# Fitting a nanobody to a DUF4258 protein

How can a binder cover a hydrophobic patch while also satisfying the polar groups around it? That is the problem posed by this site on a DUF4258 domain-containing protein from Bacillaceae, where aliphatic and aromatic side chains lie beside glutamate, glutamines and exposed backbone. Nothing here was measured in an experiment: structures and outcomes alike are computational predictions.

Target sequence: MMVLYSLHAKQRMNLRVISETEIKNALEHGRVIKTQEDGCIVVHHNRVRVVFAINQQQVTIVTVMPDKAFEKQVKRLAKKEKLTMKQATKKLKDIA

Starting nanobody: EVQLVESGGGLVQAGGSLRLSCVASGIGFNLYNMAWYRQPPGNERDWVATIYDDILMYADSVKGRFTVSRDNAKNTLYLQMNSLEPEDTATYYCWDFFKDIWGQGTLVTVSS

The two are predicted to dock like this:
């Protein structure tokens, strides 16, 4: 199966330190939260949410976002230890 | 290893109905991310339907006539085909699209 990433999705993955492995795990093992009016599907798995569309044999990743609770922890750690958001995210991923 | 076996194909008159089964076997396998394809004689495989979790998608040519369902207790995916037309004649395959596993197919022939 082919997984395509929109430019927006790639930018969000980089900004939020979300890997292709995390996205593929969410597609296969995640919980569907909702379907949007345009037919896109939202899944949640671990610390990520993925918005994507299925078209026959192709999956297009529209956007990705971290879980809100995880983001609050990242903000707290970044402030406490004077880290960038990326640095704090990587640190919390390793601990969790 | 995971195996998919389709059954339920046969000869049916136009306007009739058939129910296809796709039985899955193997360790750690589930039927949440599956598709049905069909290959008409002398042609390429065509997409028929997809089930992602409980979300169902159908090709326009079968919408309203075909229904996909899943029985997890029996590890079986079903394709209910109603109002069959001669153009539905094909070998029907189930496919696990994350594992990229195909069944061997079951032949459906619709006579006029």
């Amino acid at each position: 199966m082919m997984v395509l990433y929109s430019l927006h999705a790639k930018q969000r993955m980089n900004l939020r330190v979300i890997s292709e492995t995390e996205i593929k795990n969410a597609l296969e093992h995640g919980r569907v939260i909702k379907t949007q009016e345009d037919g896109c599907i939202v899944v949640h798995h671990n610390r990520v949410r993925v918005v994507f569309a299925i078209n026959q044999q192709q999956v297009t990743i529209v956007t990705v976002m971290p879980d809100k609770a995880f983001e609050k922890q990242v903000k707290r750690l970044a402030k406490k230890e004077k880290l960038t958001m990326k640095q704090a995210t990587k640190k919390l991923k390793d601990i969790a | 290893e995971v195996q998919l076996v389709e059954s339920g194909g046969g000869l049916v008159q136009a306007g009739g109905s058939l129910r296809l089964s796709c039985v899955a076997s193997g360790i750690g396998f589930n039927l949440y991310n599956m598709a049905w394809y069909r290959q008409p004689p002398g042609n390429e495989r065509d997409w028929v339907a997809t089930i992602y979790d409980d979300i169902l998608m159908y090709a326009d040519s079968v919408k309203g006539r075909f229904t996909v369902s899943r029985d997890n207790a029996k590890n079986t995916l079903y394709l209910q085909m109603n109002s069959l037309e001669p153009e539905d004649t094909a070998t029907y395959y189930c496919w696990d699209f994350f594992k990229d596993i195909w069944g061997q197919g079951t032949l459906v022939t619709v006579s006029s």

Residues are numbered sequentially along each chain, not by an antibody scheme. Each trial makes one or more swaps in the running best and is compared with it. At first, the running best is the starting nanobody.

## CDR2 and the hydrophobic patch

Q: The binder's Thr50 only grazes target Gln56, while its Ile55 rests against target Val32 and Ile41. What does Thr50→Gly + Ile55→Thr do?

A: The predicted effect is strongly negative, and no reliable binding pose emerges. Threonine may be too polar for those hydrophobic partners, or glycine may loosen the loop; the trial cannot separate the two.

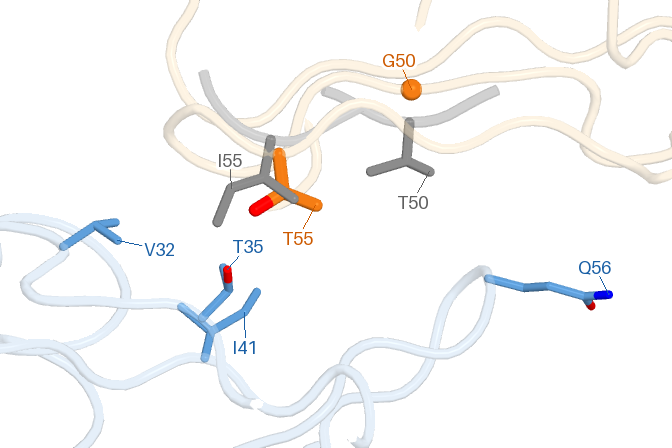
Thr50→Gly + Ile55→Thr is overlaid on the earlier pose, with old side chains in gray, new ones in orange, and target Val32, Thr35, Ile41 and Gln56 in blue. Each close-up shows one of several predicted models, with close polar atoms joined by dashes; the text goes by what most predictions agree on, which may be fewer bonds.

Q: The binder's Tyr52 lies against target Leu27, Val32, Ile41, Val43, Phe52 and Ile54, and hydrogen-bonds to the Leu27 backbone. How does Tyr52→Arg fare?

A: It ranks far worse, and the binder cannot be placed with confidence. Arginine can donate hydrogen bonds, but burying its charge among nonpolar side chains is probably costly.

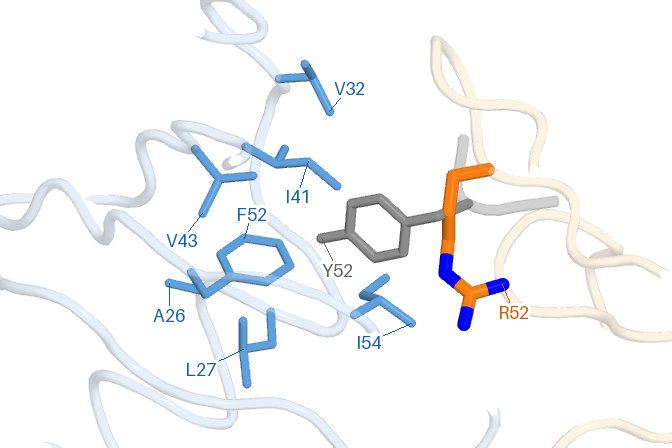
Tyr52→Arg is overlaid on the earlier pose, among target Leu27, Val32, Ile41 and Phe52.

Q: What about Tyr52→Phe + Phe98→Leu, which removes that tyrosine's hydroxyl and replaces a CDR3 ring touching target Met1, Leu27 and Glu28?

A: The pair is predicted to be very damaging and leaves no dependable pose. Phenylalanine cannot make the tyrosine's hydrogen bond, and leucine offers less surface than the ring it replaces. Either loss could be responsible.

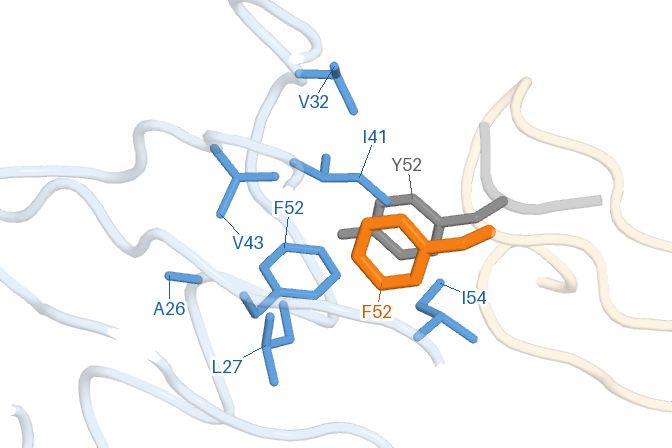
Tyr52→Phe is shown with target Leu27, Val32, Val43 and Phe52.

Q: The binder's Trp95 leans on target Gln57. What happens when the same swap in the hydrophobic patch comes as Tyr52→Phe + Trp95→His?

A: This variant also ranks far worse, with its placement uncertain. Both trials remove the hydroxyl, which suggests that the bond to the target's Leu27 backbone matters, although neither isolates it.

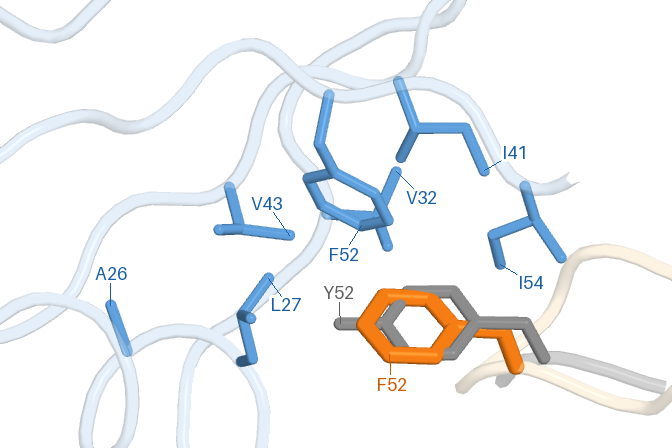
Tyr52→Phe appears beside target Ala26, Leu27, Ile41 and Ile54.

Q: The binder's Ile55 contacts target Val32 and Ile41, and its Met57 contacts target Ile54. What follows from Ile55→Val + Met57→Leu?

A: The pair is predicted to be tolerated: it ranks about the same and is not carried forward. Both new side chains keep the old partners, though the binder's Tyr37 loses its hydrogen bond to target Gln57. Similar aliphatic groups seem able to do the same job here.

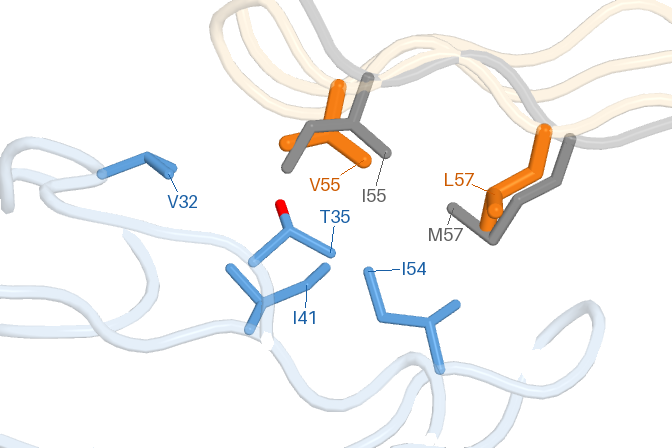
Ile55→Val + Met57→Leu is shown with target Val32, Thr35, Ile41 and Ile54.

## The patch and the loops around it

Q: Neither Gly28 in the binder's CDR1 nor Asp100 in its CDR3 keeps steady contact with the target. What is the effect of Gly28→Thr + Asp100→Gly?

A: The predicted effect is negative, and the pose becomes unreliable. Contacts do not explain this; removing one glycine and adding another may change the shapes the loops prefer.

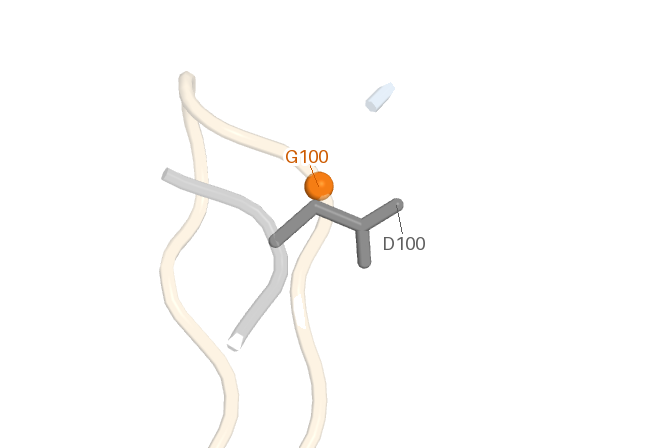
Asp100→Gly is shown, with no target residue near enough to draw.

Q: How does Tyr52→Thr fare, at the binder position that spans the patch and bonds to the backbone of target Leu27?

A: It ranks far worse and yields no convincing complex. Threonine has a hydroxyl, but is probably too short to reach the same backbone or fill the space left by the ring.

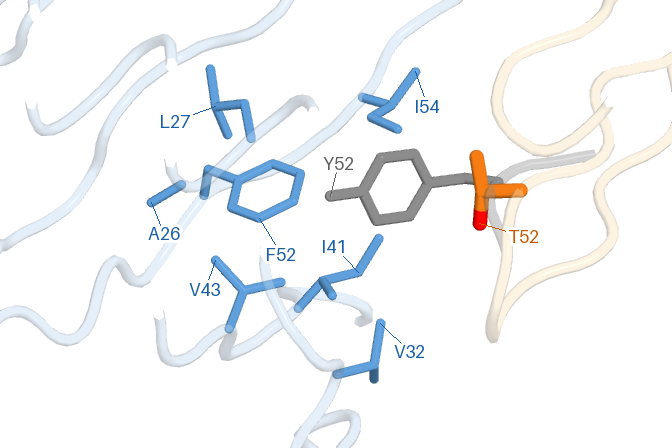
Tyr52→Thr is overlaid on the earlier pose, near target Leu27, Val43, Phe52 and Ile54.

Q: The binder's Tyr32 has no lasting target contact, whereas its Ile55 meets target Val32 and Ile41. What does Tyr32→Val + Ile55→Val do?

A: It is predicted to be damaging, with no trustworthy pose. Since Val55 is tolerated alongside Leu57, suspicion falls on the swap at binder position 32, though the contacts offer no explanation.

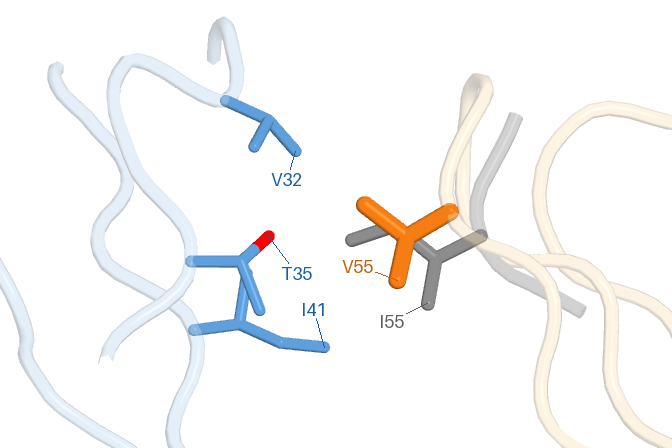
Ile55→Val is shown beside target Val32, Thr35 and Ile41.

Q: The binder's Asn33 just brushes target Glu28. What comes of Asn33→Asp?

A: The predicted effect is strongly negative, and no clear binding mode remains. The swap adds a negative charge with little change in size, so repulsion from the glutamate is a plausible cause.

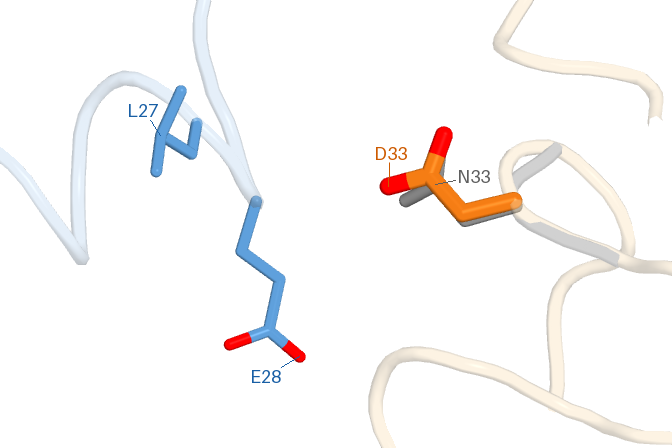
Asn33→Asp is overlaid on the earlier pose, next to target Leu27 and Glu28.

Q: What about Gly28→Ile + Asp54→Gly, at two binder positions without persistent target contacts?

A: The variant ranks far worse and cannot be placed reliably. Lost contacts do not account for it. Both trials replacing Gly28 rank lower, hinting at a role in loop shape, but each also introduces a glycine elsewhere.

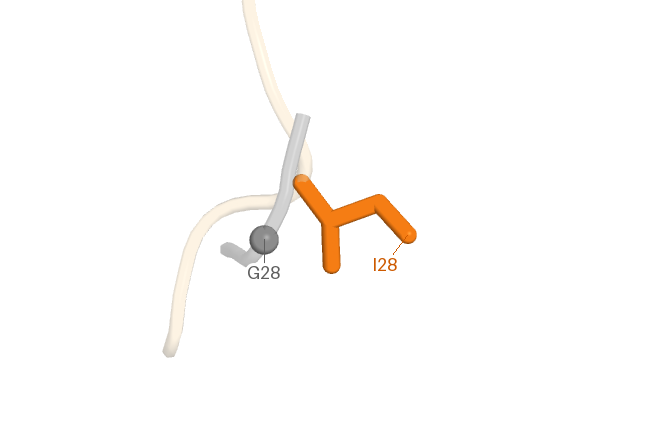
Gly28→Ile is shown, with no target residue within drawing distance.

Q: The binder's Phe98 lies against target Met1, Leu27 and Glu28. How does Phe98→Lys compare?

A: It is predicted to be highly damaging, leaving the pose unresolved. Lysine could in principle pair with the glutamate, but that apparently cannot replace a broad nonpolar face against methionine and leucine.

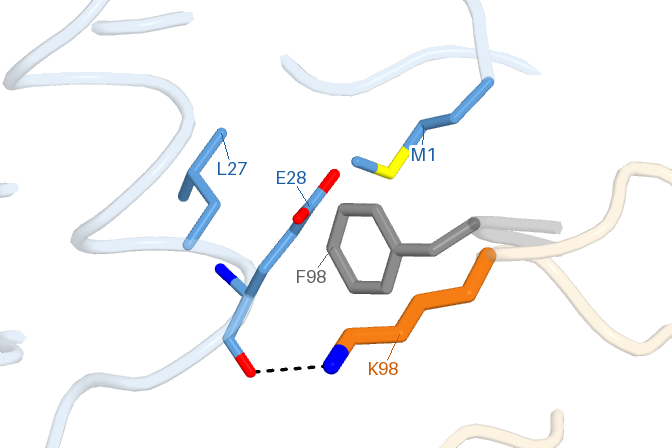
Phe98→Lys is shown with target Met1, Leu27 and Glu28.

Q: What happens with Ile55→Tyr, where the binder meets target Val32 and Ile41?

A: The design ranks far worse, without a credible pose. The long, rigid side chain may not fit a place that accommodates isoleucine or valine.

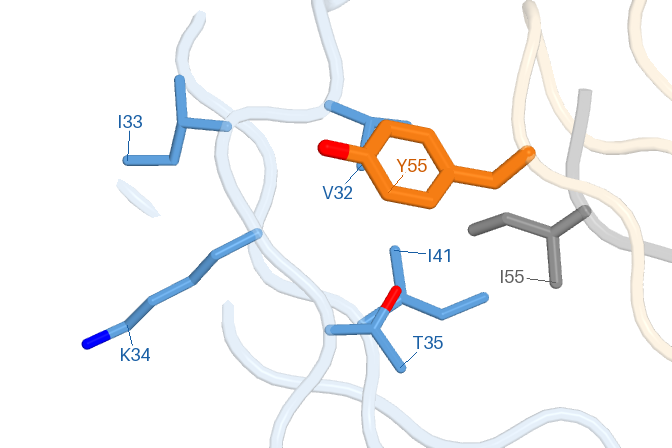
Ile55→Tyr is shown alongside target Val32, Ile33, Lys34, Thr35 and Ile41.

## Around the target's Met1 and Glu28

Q: In CDR3, the binder's Phe97 touches target Met1. What does Phe97→Met do?

A: The predicted effect is positive, and this becomes the running best. Met97 keeps the Met1 contact and also reaches target Ile54, perhaps because a flexible chain can go where a ring cannot. The binder's Trp95 now touches Met1 too, and its Tyr37 shifts its hydrogen bond to the backbone of target Gln57.

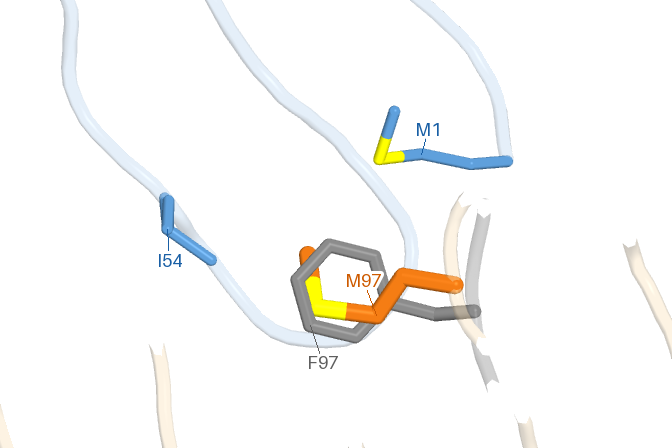
Phe97→Met is shown with target Met1 and Ile54.

Q: In the running best, the binder's Asn33 hydrogen-bonds to the backbone of target Glu28. How does Asn33→Tyr fare?

A: It ranks worse. Tyr33 keeps that bond and adds close contact with Glu28, but the binder's Lys99 loses its salt bridge to that glutamate, and Met97 parts from target Ile54. In this setting, the ring may gain its contact at its neighbors' expense.

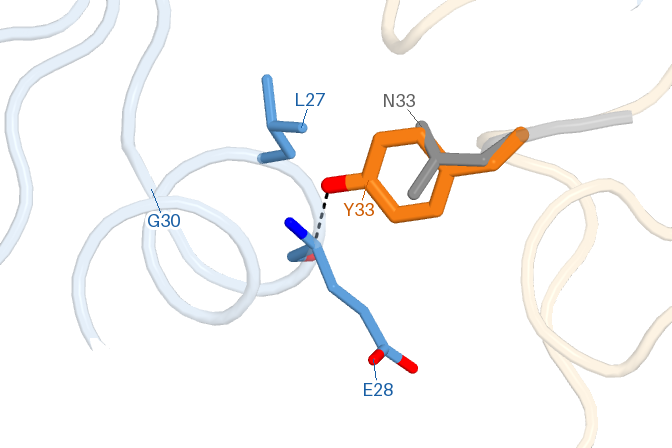
Asn33→Tyr is shown near target Leu27, Glu28 and Gly30.

Q: The binder's Tyr32 still lacks a steady partner, and its Asp100 only skims target Met1. What follows from Tyr32→Lys + Asp100→Asn?

A: The pair is predicted to be advantageous and joins Met97 in the running best. Lys32 hydrogen-bonds to the backbone of target His29 and Gly30, while Asn100 remains marginal to Met1. The new bonds are a likely reason, but removing a negative charge may also help, so neither swap earns sole credit.

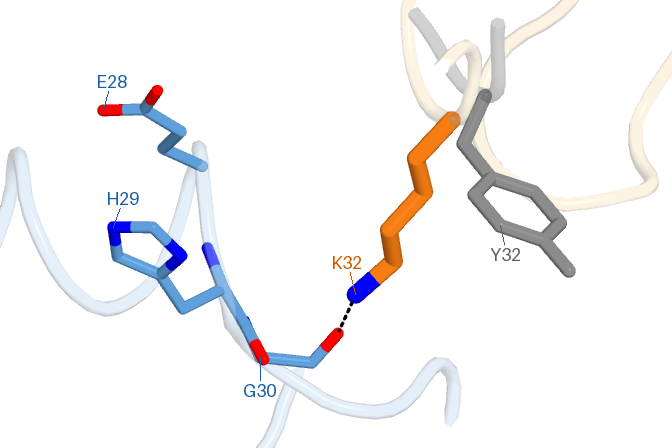
Tyr32→Lys is shown with target Glu28, His29 and Gly30.

## Across the target's strands

Q: The binder's Tyr52 retains its patch contacts and its bond to the backbone of target Leu27, and its Asp53 touches target Val32. What does Tyr52→Met + Asp53→Met do?

A: The predicted effect is strongly negative, with no well-defined complex. Together with the other swaps at position 52, this suggests that hydrophobicity alone is insufficient there, although Met53 may contribute.

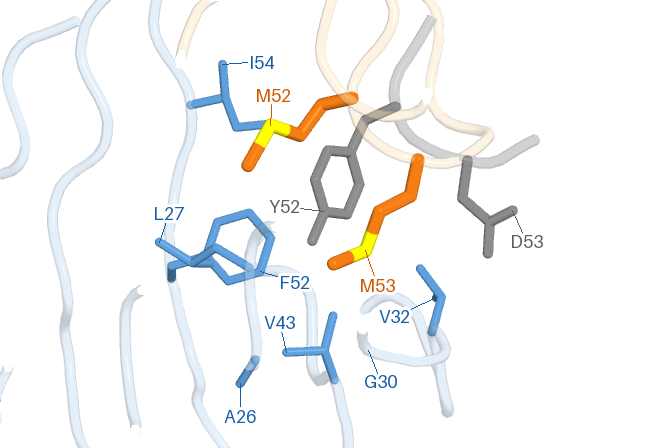
Tyr52→Met + Asp53→Met is shown among target Leu27, Gly30, Val32 and Phe52.

Q: The binder's Asn33 bonds to the backbone of target Glu28, and its Trp95 contacts target Met1 and Gln57. What comes of Asn33→Phe + Trp95→His?

A: The variant ranks better, and both swaps are kept. Phe33 settles against target Met1, Ile54 and Val59, while His95 makes no steady contact. The binder's Lys32 gains contact with target Glu28 but loses its bond to His29; Met97 reaches target Gln57, and Ile55 leaves target Val32.

The smaller histidine may make room for the ring to reach hydrophobic surface. That could explain the contrast with Tyr33, which is tried with Trp95 present, but neither swap is tested alone.

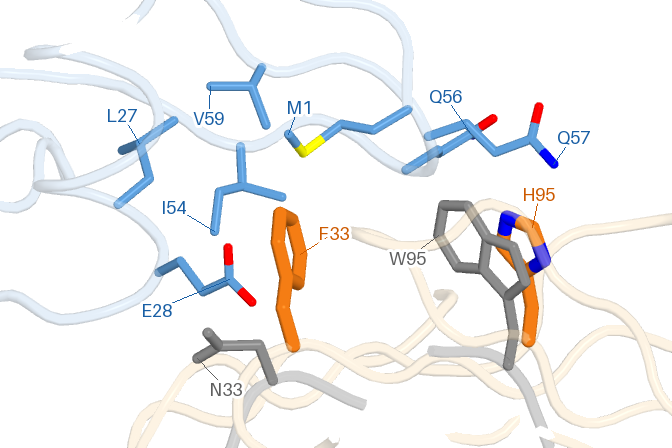
Asn33→Phe + Trp95→His is shown with target Met1, Glu28, Ile54, Gln57 and Val59.

## The whole interface

The overall best carries Tyr32→Lys + Asn33→Phe + Trp95→His + Phe97→Met + Asp100→Asn. It ranks far better than the start, and its interface is predicted with confidence.

Final nanobody: EVQLVESGGGLVQAGGSLRLSCVASGIGFNLKFMAWYRQPPGNERDWVATIYDDILMYADSVKGRFTVSRDNAKNTLYLQMNSLEPEDTATYYCHDMFKNIWGQGTLVTVSS

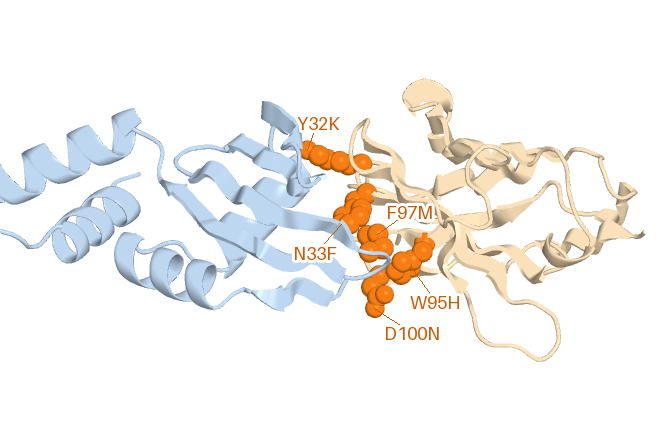
The final complex shows the target in pale blue and the binder in pale orange, with side chains that differ from the start as orange spheres.

The predictions favor a tyrosine at binder position 52, with a ring to cover the hydrophobic patch and a hydroxyl to meet the backbone of target Leu27. Nearby, they favor modest nonpolar side chains at binder positions 55 and 57, against target Ile41 and Ile54. Around target Met1, they favor a hydrophobic cluster of aromatic Phe98, flexible Met97, and Phe33 in combination with His95.

At the polar margin, the favored binder uses Lys32, introduced with Asn100, to bond to the backbone of target Glu28 and Gly30. Its framework residues Tyr37 and Trp47 meet target Gln57 and Gln56, respectively, though neither is varied.

The predictions disfavor every tested replacement of the binder's Tyr52, along with lysine at 98, aspartate at 33, tyrosine at 55, and tyrosine at 33 while Trp95 remains. Less certainly, they also disfavor adding or removing loop glycines, even where these do not touch the target.